The target, a DUF4488 domain-containing protein: MKHAHAFLGGALLALLAAVPAWGQELAQERAVDVSGVWEITSETPRGTMTRKVTFEQDGSSLTGTMETRMGSVPIQNGSVEGNKISFTVVFSRGERSFEMTYSGTVEGDTAKGTYQTPRGEVEWTAKRVAEQ

The starting design, a 64-residue minibinder: MMTADEIIEKMKKMTAEQLLEEMTALVEWFMSKDAGNYFDDSLTMEEFDRLFAAAYDLYYAKKQ

Backbone model:
Amino acid sequence: MKHAHAFLGGALLALLAAVPAWGQELAQERAVDVSGVWEITSETPRGTMTRKVTFEQDGSSLTGTMETRMGSVPIQNGSVEGNKISFTVVFSRGERSFEMTYSGTVEGDTAKGTYQTPRGEVEWTAKRVAEQ
Amino acid sequence: MMTADEIIEKMKKMTAEQLLEEMTALVEWFMSKDAGNYFDDSLTMEEFDRLFAAAYDLYYAKKQ
């Protein structure tokens, strides 16, 4: 019965055309939800430094705030691609500005990466904290 | 430790690379409440603003 056996062959050929897009969409949805409060830790010549960032993710868009000694500042240019995140924190005083660009990889409730300064790269690690 | 005026006088003798390190350290201190108190535990925001402005302006003047 070639029609019944051709269903198996035809289905395999149709699956070749459709599978990549469907699989990618599902992986992105499951791999990425970084919303919440994170504690970021870095080692500097002056010792271990910690800071808090609150993320809100909407698809590939990442917004939020970082706490500073003068209150919270918004993160800028935030994005999420797969399990990778990036965002920029801009310190500004009048016309003077200083940028720190963060990038990293998230796995569950932990993350690691670097931030860029005009001086160079600094490594960081992070954990998602329960306090909201 | 040193006053903000004394630090600024030292900054005037620094290289551009040294000033960039000073500027970065000031911003890192500002962004973290757990960083070491590099600028003394009595550093005011007014003193911070003076130090950052000095490091910034001196850095960009020497880069040219």
């Amino acid at each position: 019965m070639k029609h019944a056996h051709a269903f198996l062959g035809g289905a395999l050929l149709a699956l070749l055309a459709a599978v990549p897009a469907w699989g990618q969409e599902l992986a992105q949805e499951r791999a990425v939800d970084v919303s919440g409060v994170w504690e970021i830790t870095s080692e500097t010549p002056r010792g271990t430094m910690t800071r808090k960032v609150t993320f809100e993710q909407d698809g590939s868009s990442l917004t939020g705030t970082m706490e500073t000694r003068m209150g919270s500042v918004p993160i800028q240019n935030g994005s999420v691609e797969g399990n990778k995140i990036s965002f920029t924190v801009v310190f500004s005083r009048g016309e003077r500005s200083f940028e720190m660009t963060y990038s990293g990889t998230v796995e569950g409730d932990t993350a690691k990466g670097t931030y860029q300064t005009p001086r160079g790269e600094v490594e960081w690690t992070a954990k998602r904290v329960a306090e909201q | 430790m040193m006053t903000a005026d004394e630090i600024i006088e030292k900054m005037k003798k620094m290289t551009a690379e040294q000033l960039l390190e000073e500027m970065t350290a000031l911003v890192e201190w500002f962004m973290s409440k757990d960083a070491g108190n590099y600028f003394d535990d009595s550093l005011t925001m007014e003193e911070f603003d003076r130090l950052f402005a000095a490091a910034y302006d001196l850095y960009y003047a020497k880069k040219q």

The site combined a hydrophobic strand surface, including target Phe91, Phe98 and Met100, with target arginines 46, 51, 69, 93, 96 and 119. The binder met it with its second and third helices and the loop between them. All structures and binding effects described here were computed, and none was tested experimentally.

The first variant changed binder Glu21, which rested against target Arg119 from helix 2, to Val. Predicted affinity held steady, and the starting design remained the current lead. Valine still touched Arg119, suggesting that the charge contributed little in this setting.

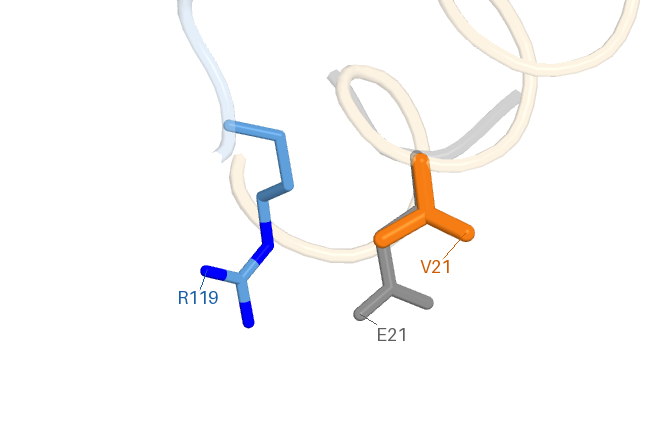
Glu21 to Val beside target Arg119, with the old side chain gray, the new one orange and the target blue. In every panel, a dashed line is a polar contact in that particular model; the text goes by what most predictions agree on, which may be fewer bonds.

Binder Val27, seated on helix 2 against target Phe91, Phe98 and Met100, was changed to Lys. This binder was predicted to underperform the current lead. Lysine kept the latter two contacts but lost Phe91, and its charge was probably costly to bury on so nonpolar a surface.

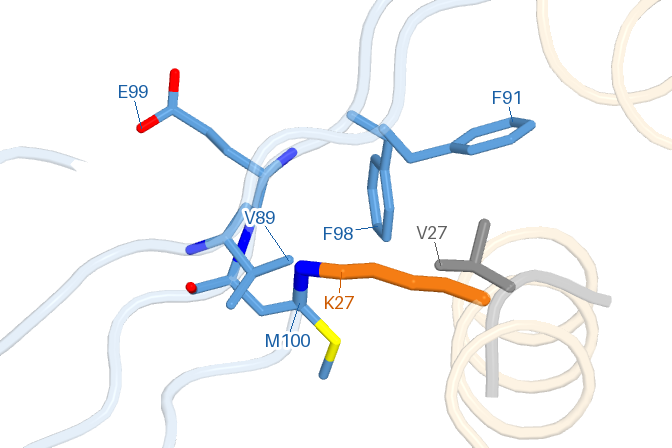
Val27 to Lys, with target Phe91, Phe98 and Met100.

In the binder loop, Lys33 only grazed target Thr50 and Arg69, and was changed to Ala. The computed effect on binding was neutral, and the change was not kept. Alanine made a backbone hydrogen bond with Thr50 and touched target Arg51, gains perhaps offset by helix 2 losing contacts with target Arg119.

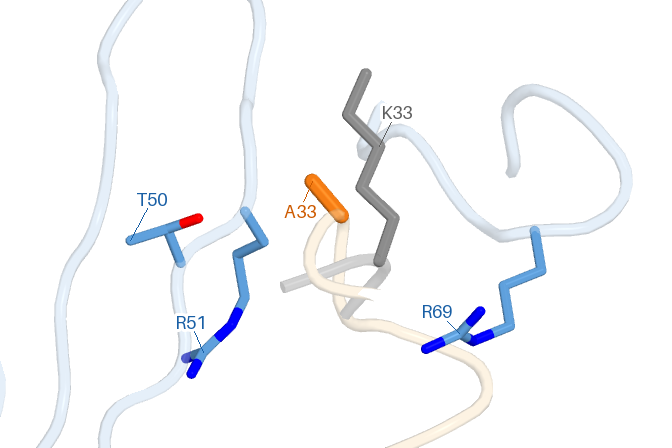
Lys33 to Ala, with target Thr50, Arg51 and Arg69.

On helix 3, binder Ala53 lay against target Arg96 and was changed to Leu. Modeled engagement remained about steady, leaving the current lead in place. Leucine touched the same arginine while binder Phe52 lost contact with it, so the added bulk apparently brought no net benefit.

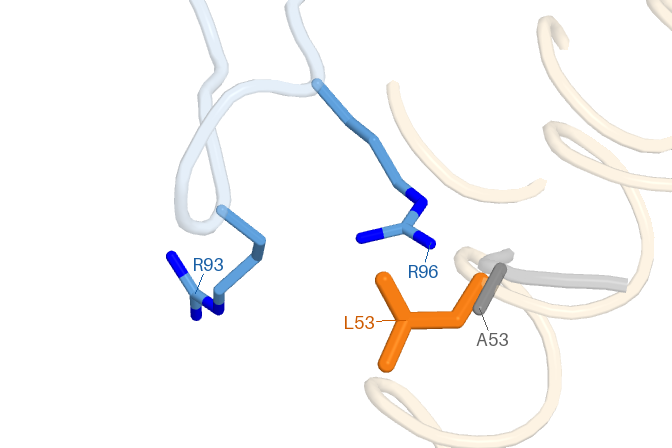
Ala53 to Leu, with target Arg93 and Arg96.

Binder Glu21, still against target Arg119, was next changed to Gln. The variant showed essentially unchanged predicted binding and was set aside. Glutamine kept the contact, and binder Lys33 gained a salt bridge to target Glu67. As with valine, the charge at position 21 seemed dispensable here.

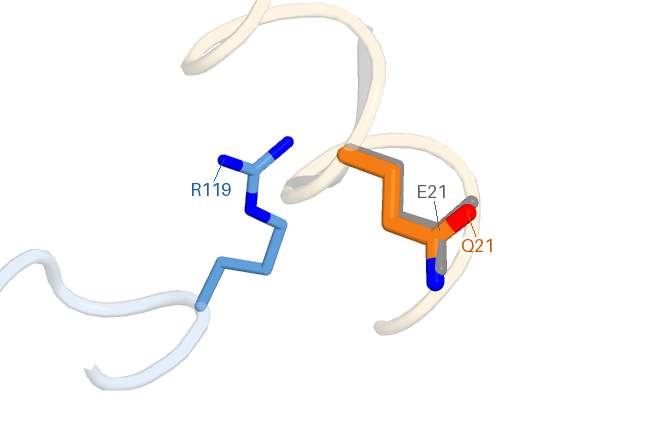
Glu21 to Gln, with target Arg119.

Binder Thr24, which touched target Phe98, Thr117 and Arg119 from helix 2, was changed to Asp. This variant was predicted to bind more tightly and became the current lead. Aspartate gave up Thr117 but formed a salt bridge with target Arg46. Binder Glu28 also switched partners, from target Tyr115 and Arg119 to Thr44 and Arg46. Two carboxylates converging on one arginine probably explained the gain.

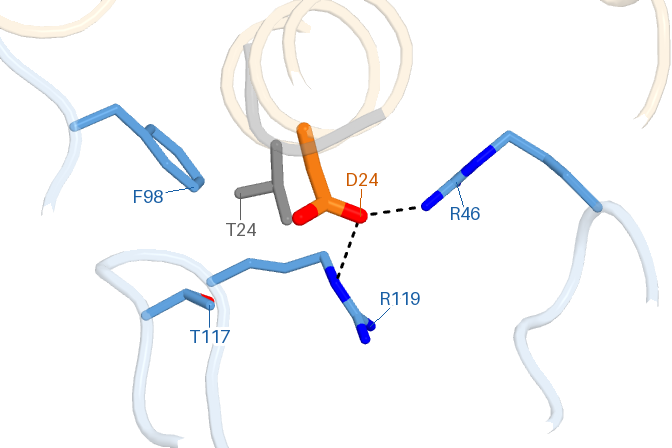
Thr24 to Asp, with target Arg46, Phe98, Thr117 and Arg119.

With Asp24 in place, binder Phe52 on helix 3 touched target Phe91, Arg93 and Arg96. It was changed to Trp, and predicted affinity rose, so this change was carried forward too. Tryptophan kept those contacts, reached target Phe98 and hydrogen-bonded to the backbone of Arg93 and Arg96. An indole offers a broader face and an NH donor, which likely suited this meeting of aromatic side chains and exposed backbone.

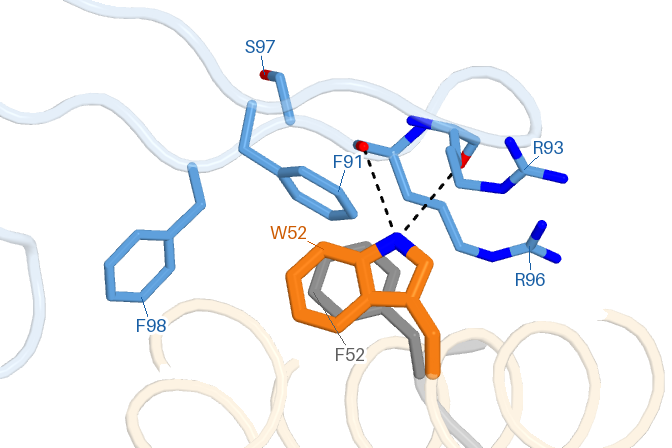
Phe52 to Trp, with target Phe91, Arg93, Arg96 and Phe98.

Binder Asp41, a loop residue salt-bridged to target Arg69, was changed to Thr. The variant was predicted to outbind the current lead and replaced it. Threonine had no stable target contact, but binder Ser32 gained hydrogen bonds to target Arg51 and Arg69, and binder Lys33 paired with target Glu67. The benefit may have been indirect, arising from a resettled loop.

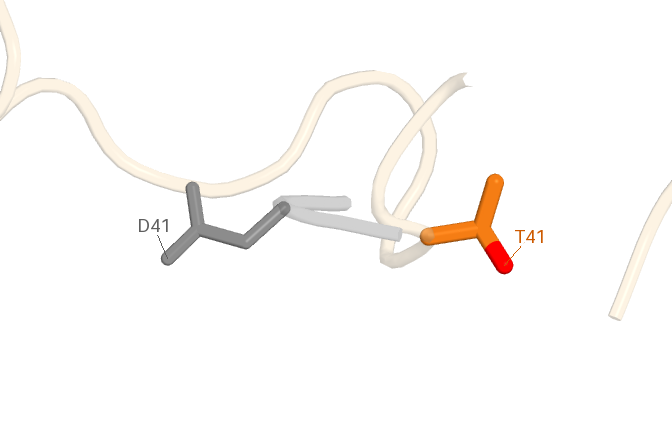
Asp41 to Thr, with the old binder laid onto the new pose and no target residue near enough to draw.

The current lead now carried Asp24, Thr41 and Trp52. Its Asp24, paired with target Arg46 and touching Phe98 and Arg119, was changed to Ala. The computed effect was strongly unfavorable. Alanine preserved the packing, but both it and binder Glu28 were left without a salt bridge to Arg46, which pointed to that charge network as important.

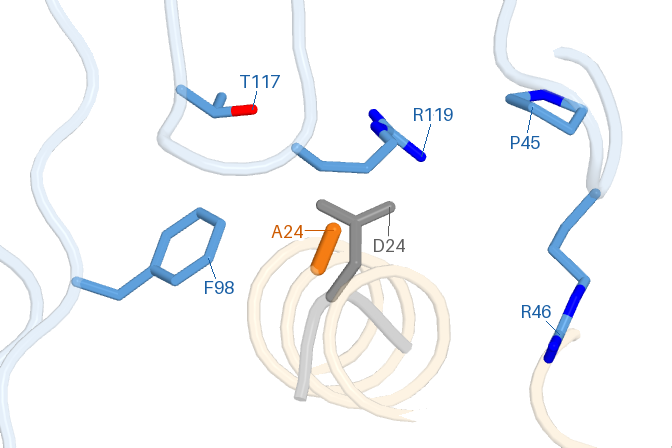
Asp24 to Ala, with target Arg46, Phe98 and Arg119.

Binder Phe30 on helix 2 lay against target Thr68, Met70 and Phe91 and shared a backbone hydrogen bond with Arg69. When it was changed to Ile, modeled engagement faded. The backbone bond survived, but the Thr68 contact went, as did several helix 3 contacts with target Arg93. The smaller, branched side chain probably filled the space less well than a flat ring.

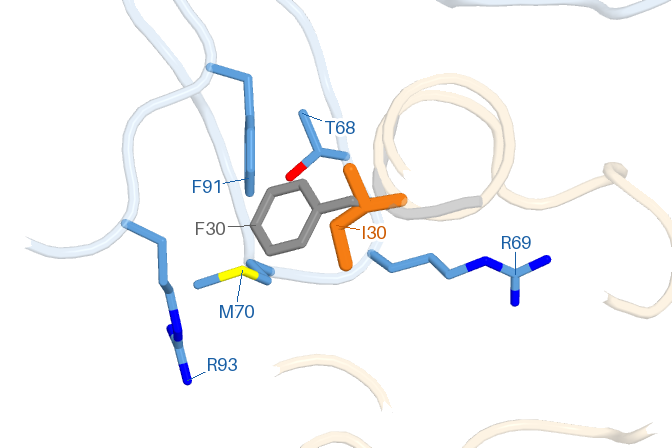
Phe30 to Ile, with target Thr68, Arg69, Met70 and Phe91.

Binder Ala53, beside target Arg96, was changed to Gln. The variant showed much poorer predicted binding. Glutamine still touched Arg96, but binder Trp52 lost its hydrogen bond to that residue's backbone, and binder Ser32 lost its bond to target Arg69. Leucine had been tolerated before Trp52 was introduced, so disturbance of the tryptophan was a more plausible cause than size alone.

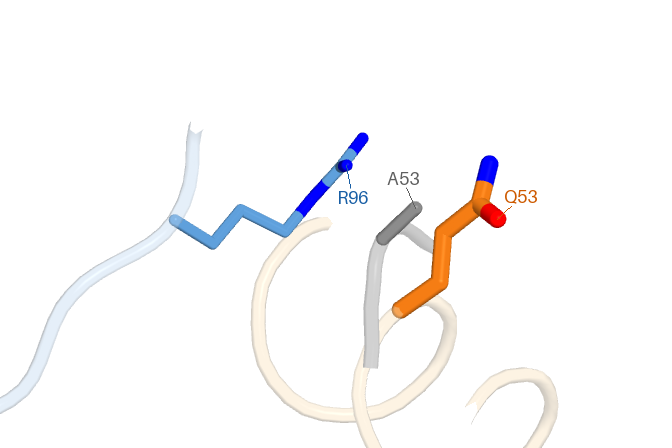
Ala53 to Gln, with target Arg96.

Binder Asp49 on helix 3, which lay along target Arg93 and formed a salt bridge with it, was changed to Val. This variant was expected to bind far less tightly than the current lead. Valine scarcely reached Arg93, and binder Ser32 lost its hydrogen bonds to the target. Removal of the charge pair was the likely main cause.

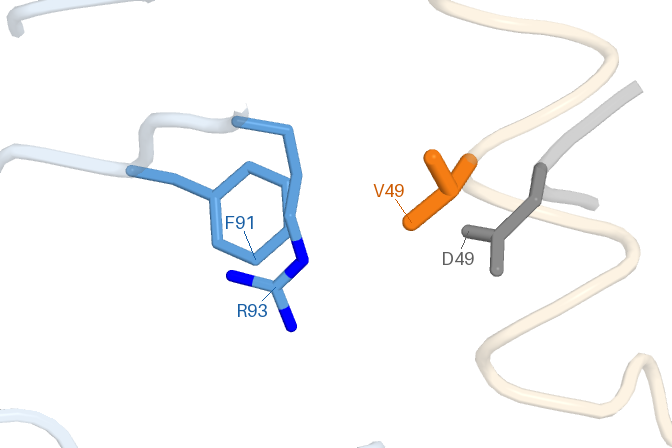
Asp49 to Val, with target Phe91 and Arg93.

Binder Glu28 on helix 2 hydrogen-bonded to target Thr44, paired with Arg46 and touched Met49. With a change to Arg, predicted affinity fell sharply. Arginine still touched Thr44 and Met49 but lacked both polar interactions and sat near target Arg51, where like charges probably repelled. The bridge from binder Asp24 to target Arg46 disappeared as well.

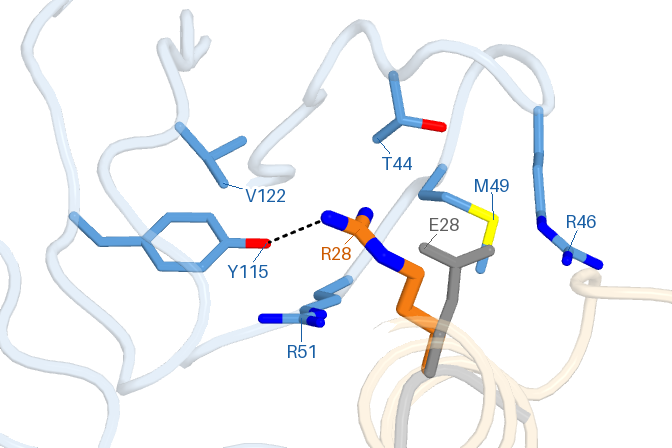
Glu28 to Arg, with target Thr44, Arg46, Met49 and Arg51.

The change of binder Glu21 to Val was repeated in the current lead, where the glutamate formed salt bridges with target Arg46 and Arg119. This binder was predicted to underperform the current lead. Valine retained only the packing against Arg119. A once neutral change had become costly, probably because the glutamate now had salt bridges to lose.

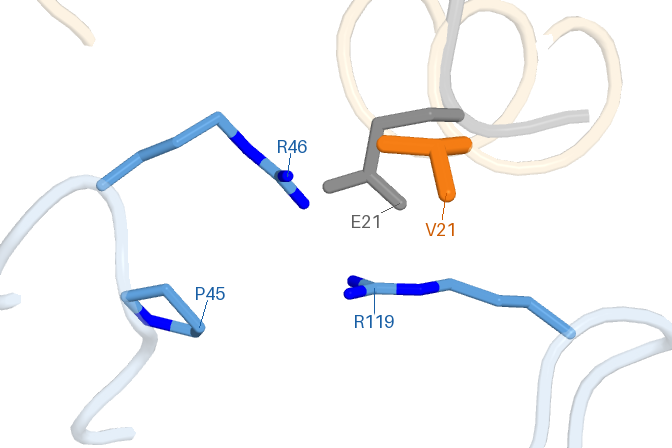
Glu21 to Val, with target Pro45, Arg46 and Arg119.

Binder Asp24, bridged to target Arg46 and resting on Phe98 and Arg119, was changed to Met. The computed effect on binding was markedly adverse. Methionine lay against target Phe98, Tyr115 and Thr117, but neither it nor binder Glu28 paired with Arg46. Together with the alanine result, this suggested that nonpolar contact could not replace the charge.

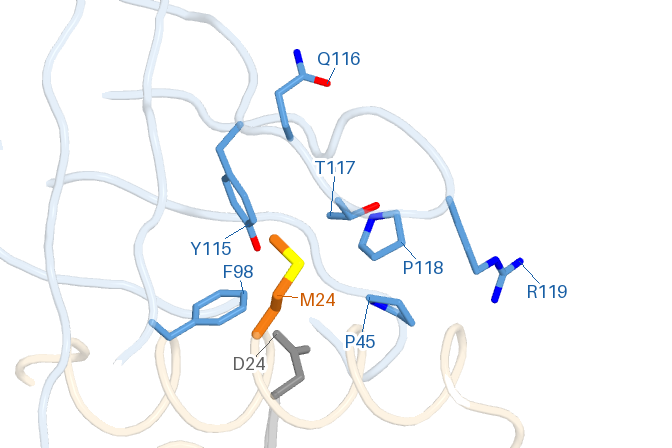
Asp24 to Met, with target Phe98, Tyr115, Thr117 and Arg119.

At the end of helix 2, binder Met31 reached target Arg51, Met66, Thr68 and Met100, and was changed to Val. Modeled engagement weakened greatly. Valine kept only Arg51 and Met100, and was presumably too short to span the surface covered by the long, flexible methionine.

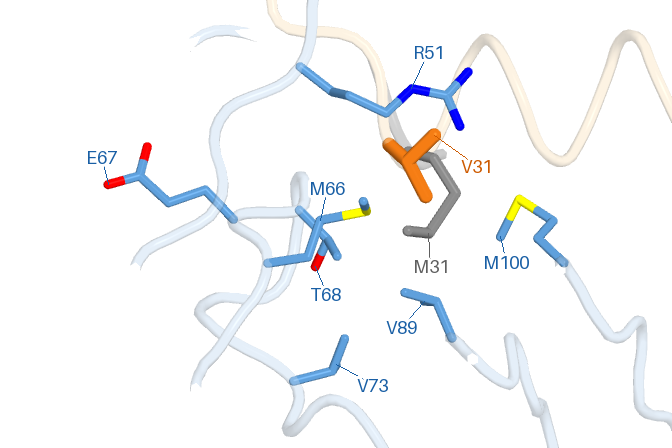
Met31 to Val, with target Arg51, Met66, Thr68 and Met100.

Binder Met31, with those same contacts, was then changed to Asp. The variant showed far poorer predicted binding than the current lead. Aspartate touched only target Arg51, without forming a salt bridge. Even beside an arginine, this position appeared to need nonpolar reach.

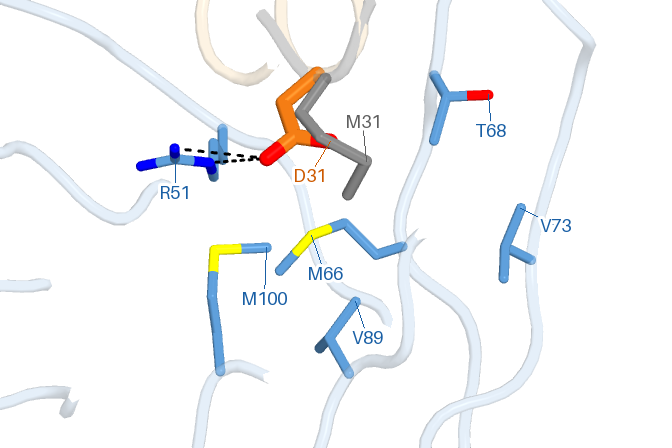
Met31 to Asp, with target Arg51, Met66, Thr68 and Met100.

Binder Tyr56, which leaned on target Arg96 from helix 3, was changed to Asp. The variant was expected to bind much less tightly than the current lead. Aspartate formed a salt bridge with Arg96, but the bridges from binder Glu21 to target Arg119 and from binder Asp24 to target Arg46 were lost. The ring may have helped hold the whole binder in position.

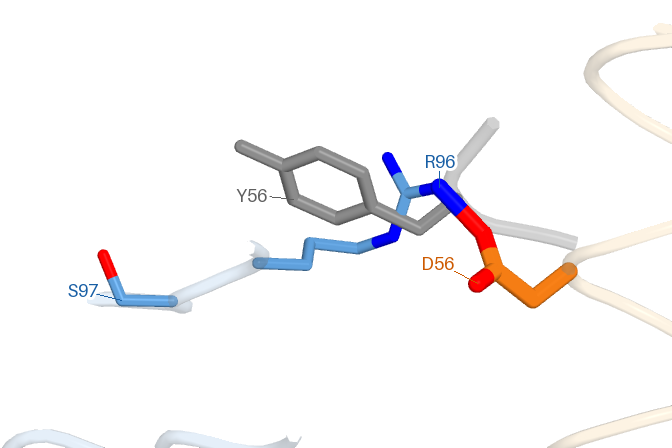
Tyr56 to Asp, with target Arg96 and Ser97.

Binder Trp52, which touched target Phe91, Arg93, Arg96 and Phe98 and bonded to the backbone of both arginines, was returned to Phe. Predicted affinity fell. Phenylalanine lost the hydrogen bonds and the Phe98 contact, and binder Met45 and Phe48 no longer touched target Arg93, supporting the earlier interpretation of the indole.

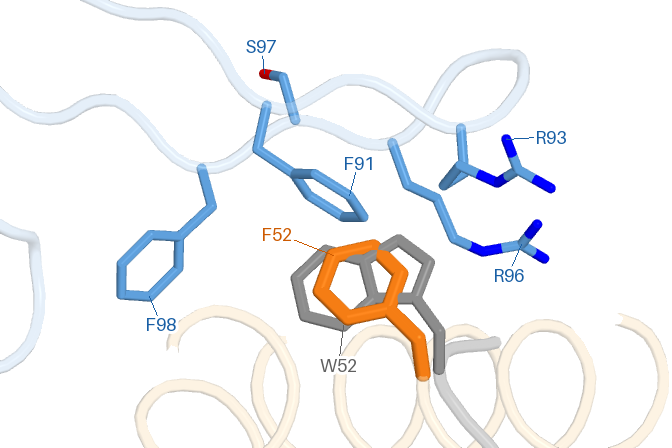
Trp52 to Phe, with target Phe91, Arg93, Arg96 and Phe98.

The best design overall combined Thr24 to Asp, Asp41 to Thr and Phe52 to Trp. It was predicted to bind far better than the starting design, with a confidently modeled interface.

Its sequence: MMTADEIIEKMKKMTAEQLLEEMDALVEWFMSKDAGNYFDTSLTMEEFDRLWAAAYDLYYAKKQ

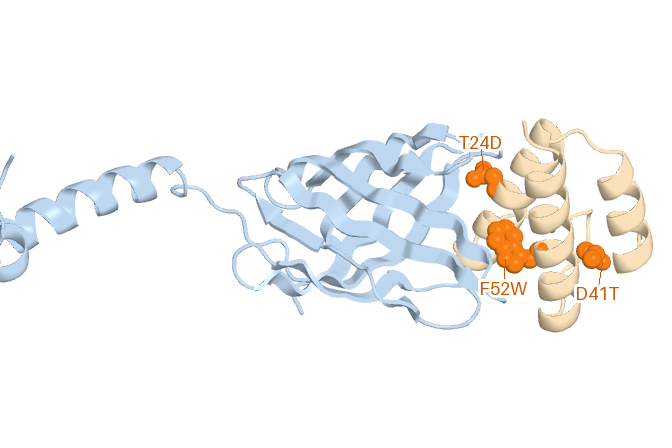
The final complex, with the target pale blue, the binder pale orange and the side chains that differ from the start as orange spheres.

For this target, the predictions favored a nonpolar center bordered by well-placed acids. The center called for binder Val27 against target Phe91, Phe98 and Met100, an aromatic ring at binder position 30, and a long nonpolar side chain at 31. Acids at binder positions 21, 24 and 28 gathered around target Arg46, while binder Asp49 paired with target Arg93. On helix 3, the models preferred Trp52 for packing and backbone hydrogen bonds, with Ala53 beside it and Tyr56 against target Arg96. In the binder loop, they preferred Thr to Asp at 41, despite its lack of steady contact.

The changes to avoid, by these predictions, were placing charge in the center, shortening Met31, removing or reversing the acids facing target Arg46 and Arg93, and putting glutamine at binder position 53. A salt bridge was not valuable in itself: at binder positions 41 and 56, the designs without one were predicted to bind better.